An arginine near the end of a helix lies at the center of a binding site on an XRE family transcriptional regulator from Bacillota. The binder is a nanobody, with residues numbered sequentially along each chain. All structures and binding effects here are computed estimates that only experiments could confirm.

The target, possibly one domain of the protein: MLRLRQERQQRGLTQVKLSGMTGIASTDISAIENGWKRPYPGWKKRIAKALGVYGPKADQLFEEIR

The starting nanobody: QVQLQESGGGLVQAGGSLRLSCAASGSSVSESVSTWYRQAPGKQREWVATMMINGLTIYASSVEGRFTLSRDNAKNTVYLQMNSLKPEDTAVYYCNLRRGLDSYWGQGTQVTVSS

Backbone model:
């Protein structure tokens, strides 16, 4: 499971709300969070921006956590 | 060093209003995601509202229409205006700032709503 889920939930965002903020389908956000889909580089940027995560730490959103 | 100070809590009758403040130092509220949580005795901490960096606000369904977030960048402060308060809003309210992946918490302010 990716760190993205933790950071999204800590902000009170549903997958649907993040979908509306990023233009990425909520099913794709779910697949990304579960590790089933690798996000495109442009999607990584939009997700990080939506969460307020800047710079090289943004890649940490897409790392698996336990 | 980032520090957050909540204030504005107190005792109020049902139907009343309070405005909570979260004053920050060491980090800018305009560059942070600001979140309010609350915790009532014996309950889990509950998300209340979030202001994103661009100013977008989102609310828990239990408070939407009654609570309003705002911020004053000059005072480096986030506000939670709480109207039409109910006894079930009784809790300690906590301010959280997230800058990137870093998270900062205040010590909380008590809100008590009597019937």
């Amino acid at each position: 499971m990716l760190r993205l889920r933790q950071e999204r939930q800590q902000r009170g965002l549903t997958q649907v709300k993040l979908s509306g903020m990023t233009g990425i389908a909520s099913t794709d956000i779910s697949a990304i969070e579960n590790g089933w889909k690798r996000p495109y580089p442009g999607w990584k940027k939009r997700i990080a921006k939506a969460l307020g995560v800047y710079g090289p730490k943004a890649d940490q959103l897409f790392e698996e956590i336990r | 060093q980032v520090q957050l100070q909540e204030s504005g809590g107190g005792l109020v009758q049902a139907g009343g209003s309070l405005r909570l403040s979260c004053a920050a130092s060491g980090s800018s509220v305009s560059e942070s995601v600001s979140t309010w949580y609350r915790q009532a005795p014996g309950k889990q901490r509950e998300w209340v509202a979030t202001m994103m960096i661009n100013g977008l606000t989102i609310y828990a369904s239990s408070v939407e229409g009654r609570f309003t977030l705002s911020r004053d960048n000059a005072k480096n402060t986030v506000y939670l205006q709480m109207n039409s308060l109910k006894p079930e809003d009784t809790a300690v309210y906590y301010c959280n700032l997230r800058r990137g992946l870093d998270s900062y918490w205040g010590q909380g302010t008590q809100v008590t709503v009597s019937s």

That arginine, target R11, lies against binder V33 and T50. CDR2 covers target L13, M21 and L51. In CDR3, R98 forms a salt bridge with target E7, while L101 nestles among target R3, E7, V53, K57 and Q60. Each candidate modifies the best design so far, the incumbent, and is compared with it.

The first candidate combines R98G with L101Y and ranks far worse. Glycine cannot reach target E7, and tyrosine may crowd the leucine's site. No reliable complex is predicted, so neither explanation can be checked.

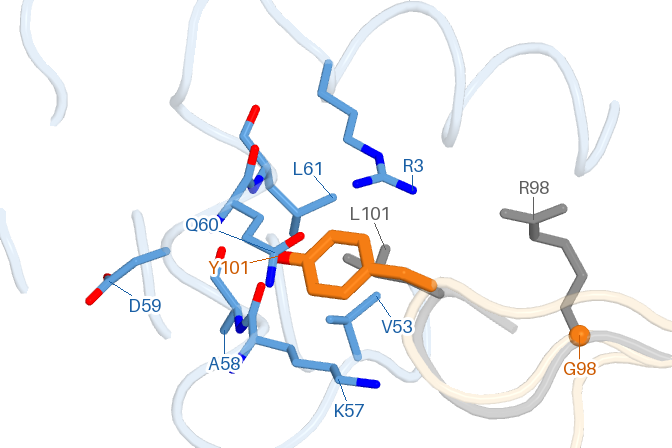
R98G and L101Y laid onto the earlier pose near target R3, V53 and K57, with old side chains gray, new ones orange and target residues blue. Only one of the repeated predictions is pictured each time, with dashes for its possible hydrogen bonds; the text follows the consensus of the predictions, so the two can differ.

V33L makes the nanobody far less likely to bind, by the model. The CDR1 valine rests against target R11, whereas the leucine variant has no dependable placement. There is probably little room here for a longer side chain.

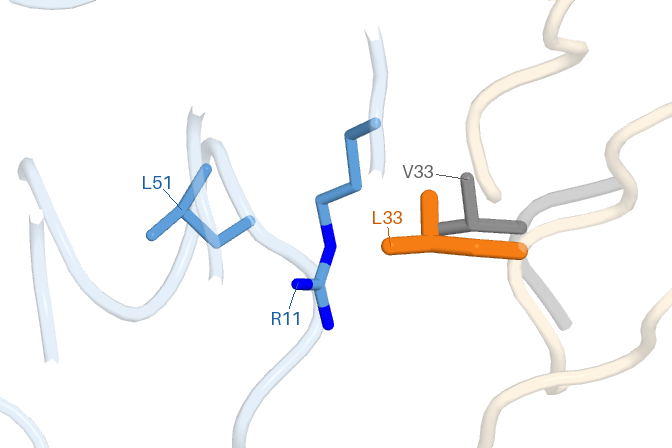
V33L beside target R11 and L51.

For T35V with L101W, the predicted effect is strongly negative. Binder T35 only grazes target Q10, while L101 is closely surrounded. Tryptophan's bulk is the likelier cause, but the replacements come together and yield no trustworthy structure.

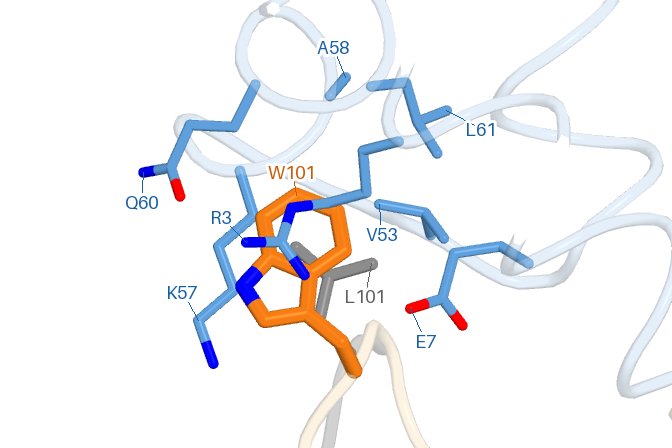
L101W among target R3, E7, V53 and K57.

S28P ranks about the same and is not retained. Neither serine nor proline at this CDR1 position touches the target consistently. Elsewhere, binder G100 loses a backbone hydrogen bond to target R11, at no apparent cost.

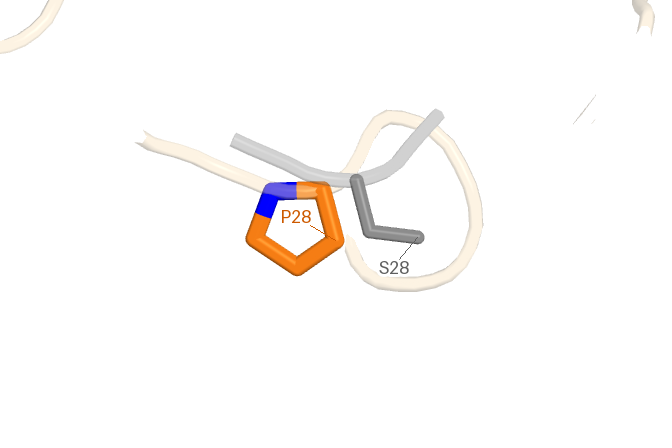
S28P, with no target residue near enough to draw.

N54G with G100N ranks far better and becomes the incumbent. CDR2 position 54 makes no lasting contact before or after. Binder G100 offers only its backbone, bonding to target R11 and G52; asparagine instead lies against V53, Y54 and K57 and hydrogen-bonds to the Y54 backbone. A small amide suits the exposed backbone of a loop and plausibly explains the gain, although N54G may contribute.

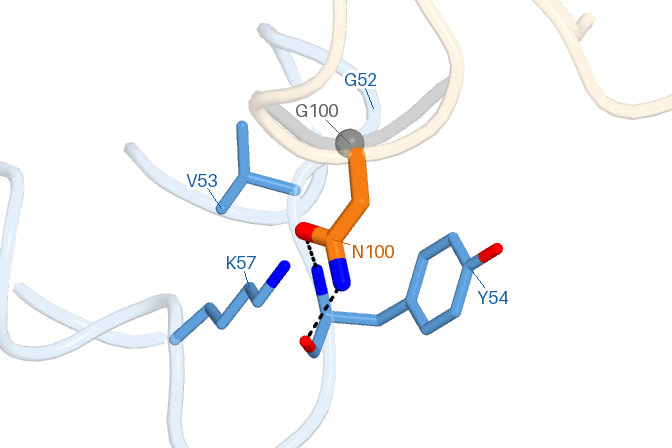
G100N beside target G52, V53, Y54 and K57.

Together, M52I, R98Y and N100A have a large negative predicted effect. They alter the methionine lying on target M21 and L51, remove the charge paired with E7, and strip away the amide beside Y54. With no credible complex to inspect, any of these could be responsible.

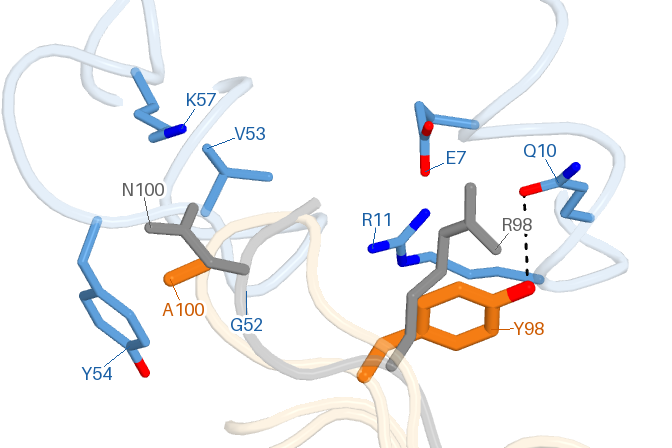
R98Y and N100A near target E7, R11, Y54 and K57.

Pairing S28P with I58V leaves the ranking essentially unchanged, and the incumbent stays. Position 28 remains out of contact, and valine in CDR2 meets target L13 as isoleucine does, suggesting that the extra carbon is dispensable.

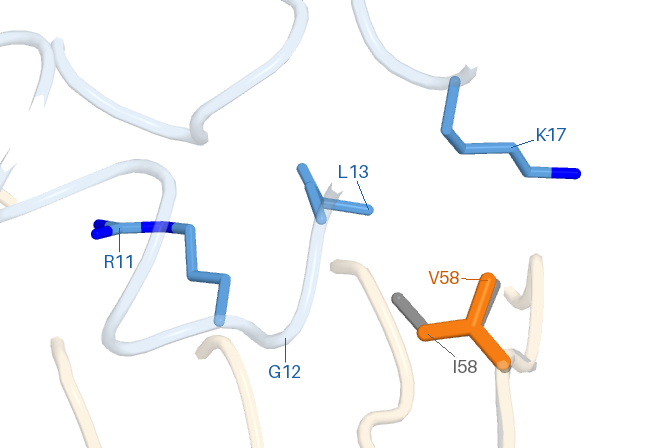
I58V near target G12, L13 and K17.

With R98S alone, the nanobody is more likely to bind, by the model, and the replacement is kept. The arginine pairs with target E7 but also sits near the positive charges of R3 and R11; serine merely brushes E7 and R11. Relief from repulsion may therefore outweigh the lost salt bridge. Nearby, binder N100 gains a backbone hydrogen bond to target K57 and loses contact with V53.

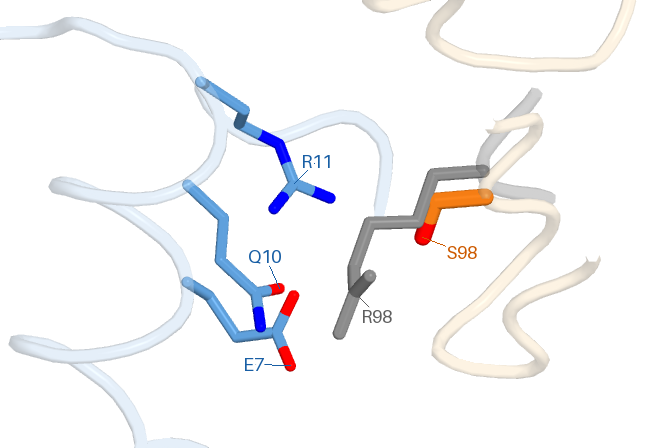
R98S beside target E7, Q10 and R11.

The candidate carrying L101F and D102E ranks far worse. Phenylalanine keeps the leucine's neighbors and adds target L61, but loses a backbone hydrogen bond to R3. Glutamate preserves the aspartate's salt bridge with target K57. Binder E31, V33 and W47 gain contacts, while M52 parts from target R11 and L51. The ring may shift the whole nanobody, though these mixed changes do not clearly explain so large a drop.

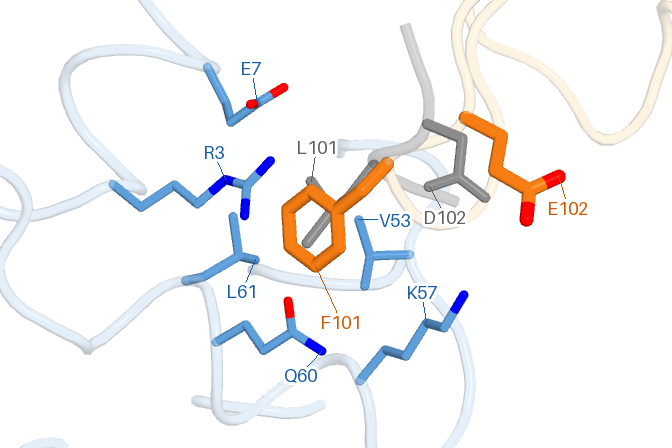
L101F and D102E among target R3, K57, Q60 and L61.

The predicted effect of S98T, N100R and L101I is strongly negative, and the model cannot place the nanobody with confidence. Arginine replaces the amide bonded to target Y54 and would bring positive charge near K57. Isoleucine, branching closer to the backbone, may also fit the leucine's site poorly. The threonine's share is unknown.

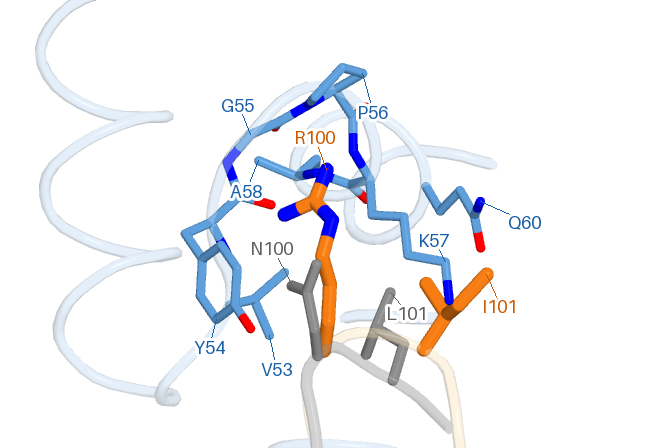
N100R and L101I laid onto the earlier pose near target V53, Y54 and K57.

On its own, I58V ranks level with the incumbent and is set aside. The shorter side chain gives up target G12 but still reaches L13, which appears sufficient.

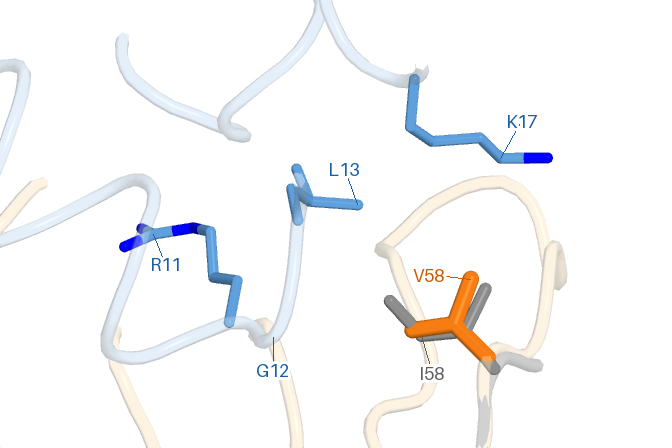
I58V beside target R11, G12 and L13.

Combining S32L, I58V and S98N has a positive predicted effect, and all three pass into the new incumbent. CDR1 position 32 has no persistent contact in either form, and V58 again keeps target L13. Asparagine turns the serine's glancing contact into a hydrogen bond with target R11. A neutral amide can accept a bond from arginine without charge repulsion, making S98N a plausible source of the gain, although it is not tested alone.

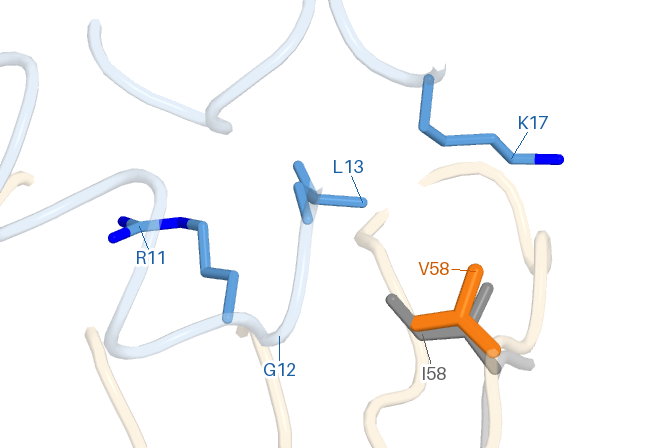
I58V with target R11, G12, L13 and K17.

T35E leaves the nanobody far less likely to bind, by the model. Threonine only skims target Q10, and glutamate gives no convincing complex. A longer, charged side chain may be hard to accommodate at the interface, but the contacts do not establish this.

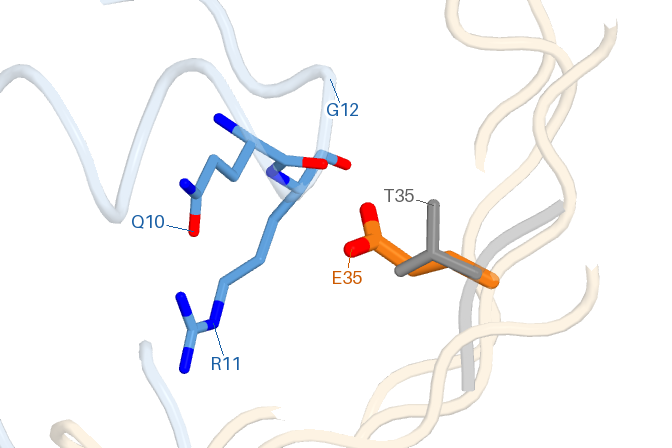
T35E laid onto the earlier pose near target Q10, R11 and G12.

For D102E, the predicted effect is neutral, so aspartate stays. Either acid pairs with target K57, although binder N98 loses its bond to R11 in the variant. This tolerance points to phenylalanine as the likelier problem in the earlier L101F and D102E pair.

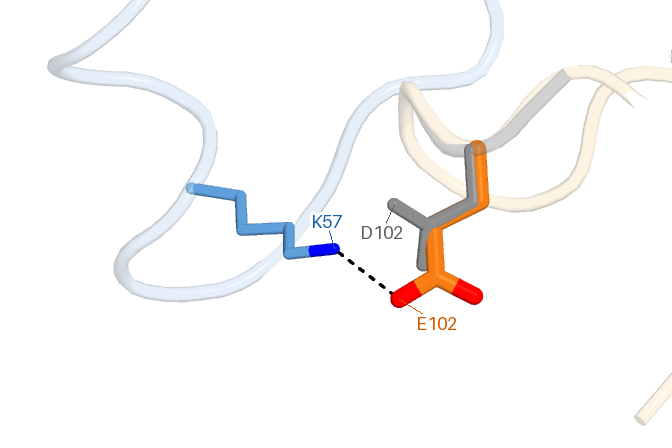
D102E beside target K57.

V33Y with L101V ranks far worse, and its placement is uncertain. Tyrosine may overfill the space against target R11, while valine may be too short to span the leucine's site between target R3 and Q60. Their effects cannot be separated.

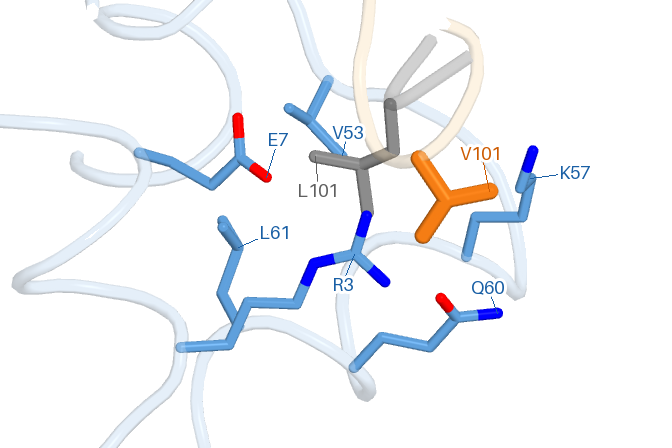
L101V laid onto the earlier pose among target R3, E7, V53 and Q60.

With T50N and D102T, the nanobody is about as likely to bind, by the model, and neither is adopted. Position 50 still touches target R11, but its hydrogen bond moves from the backbone of R11 to that of Q10. Threonine trades the salt bridge with target K57 for a hydrogen bond. Binder T35 and W47 gain contacts with Q10, perhaps offsetting those lost by Y37 with Q10, W47 with R11, and M52 with L51.

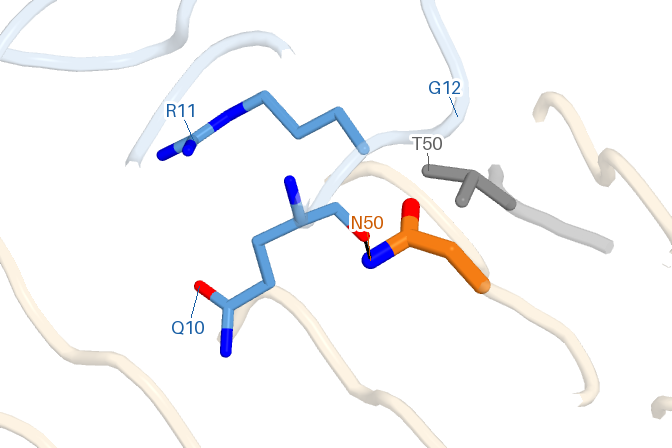
T50N beside target Q10, R11 and G12.

The best design overall carries S32L, N54G, I58V, R98N and G100N. It ranks far better than the start and has a confidently predicted interface.

Its sequence: QVQLQESGGGLVQAGGSLRLSCAASGSSVSELVSTWYRQAPGKQREWVATMMIGGLTVYASSVEGRFTLSRDNAKNTVYLQMNSLKPEDTAVYYCNLNRNLDSYWGQGTQVTVSS

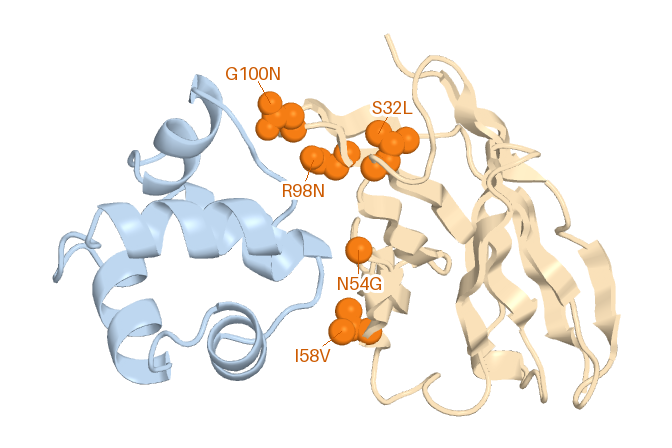
The final complex, with the target pale blue, the binder pale orange and side chains that differ from the start as orange spheres.

The predictions favor a binder that surrounds target R11 with uncharged side chains: valine at 33, threonine or asparagine at 50, and a small polar residue such as asparagine or serine at 98. Binder M52, L56 and either valine or isoleucine at 58 cover the target's hydrophobic L13, M21 and L51. In CDR3, the favored arrangement has asparagine at 100 against the target's Y54 loop, leucine at 101, and an acid or hydrogen-bonding partner for target K57 at 102.

The model disfavors arginine at 98, larger residues at 33 and glutamate at 35. Every candidate that replaces L101 also ranks far worse. Each carries other replacements too, but together they suggest leaving that leucine in place.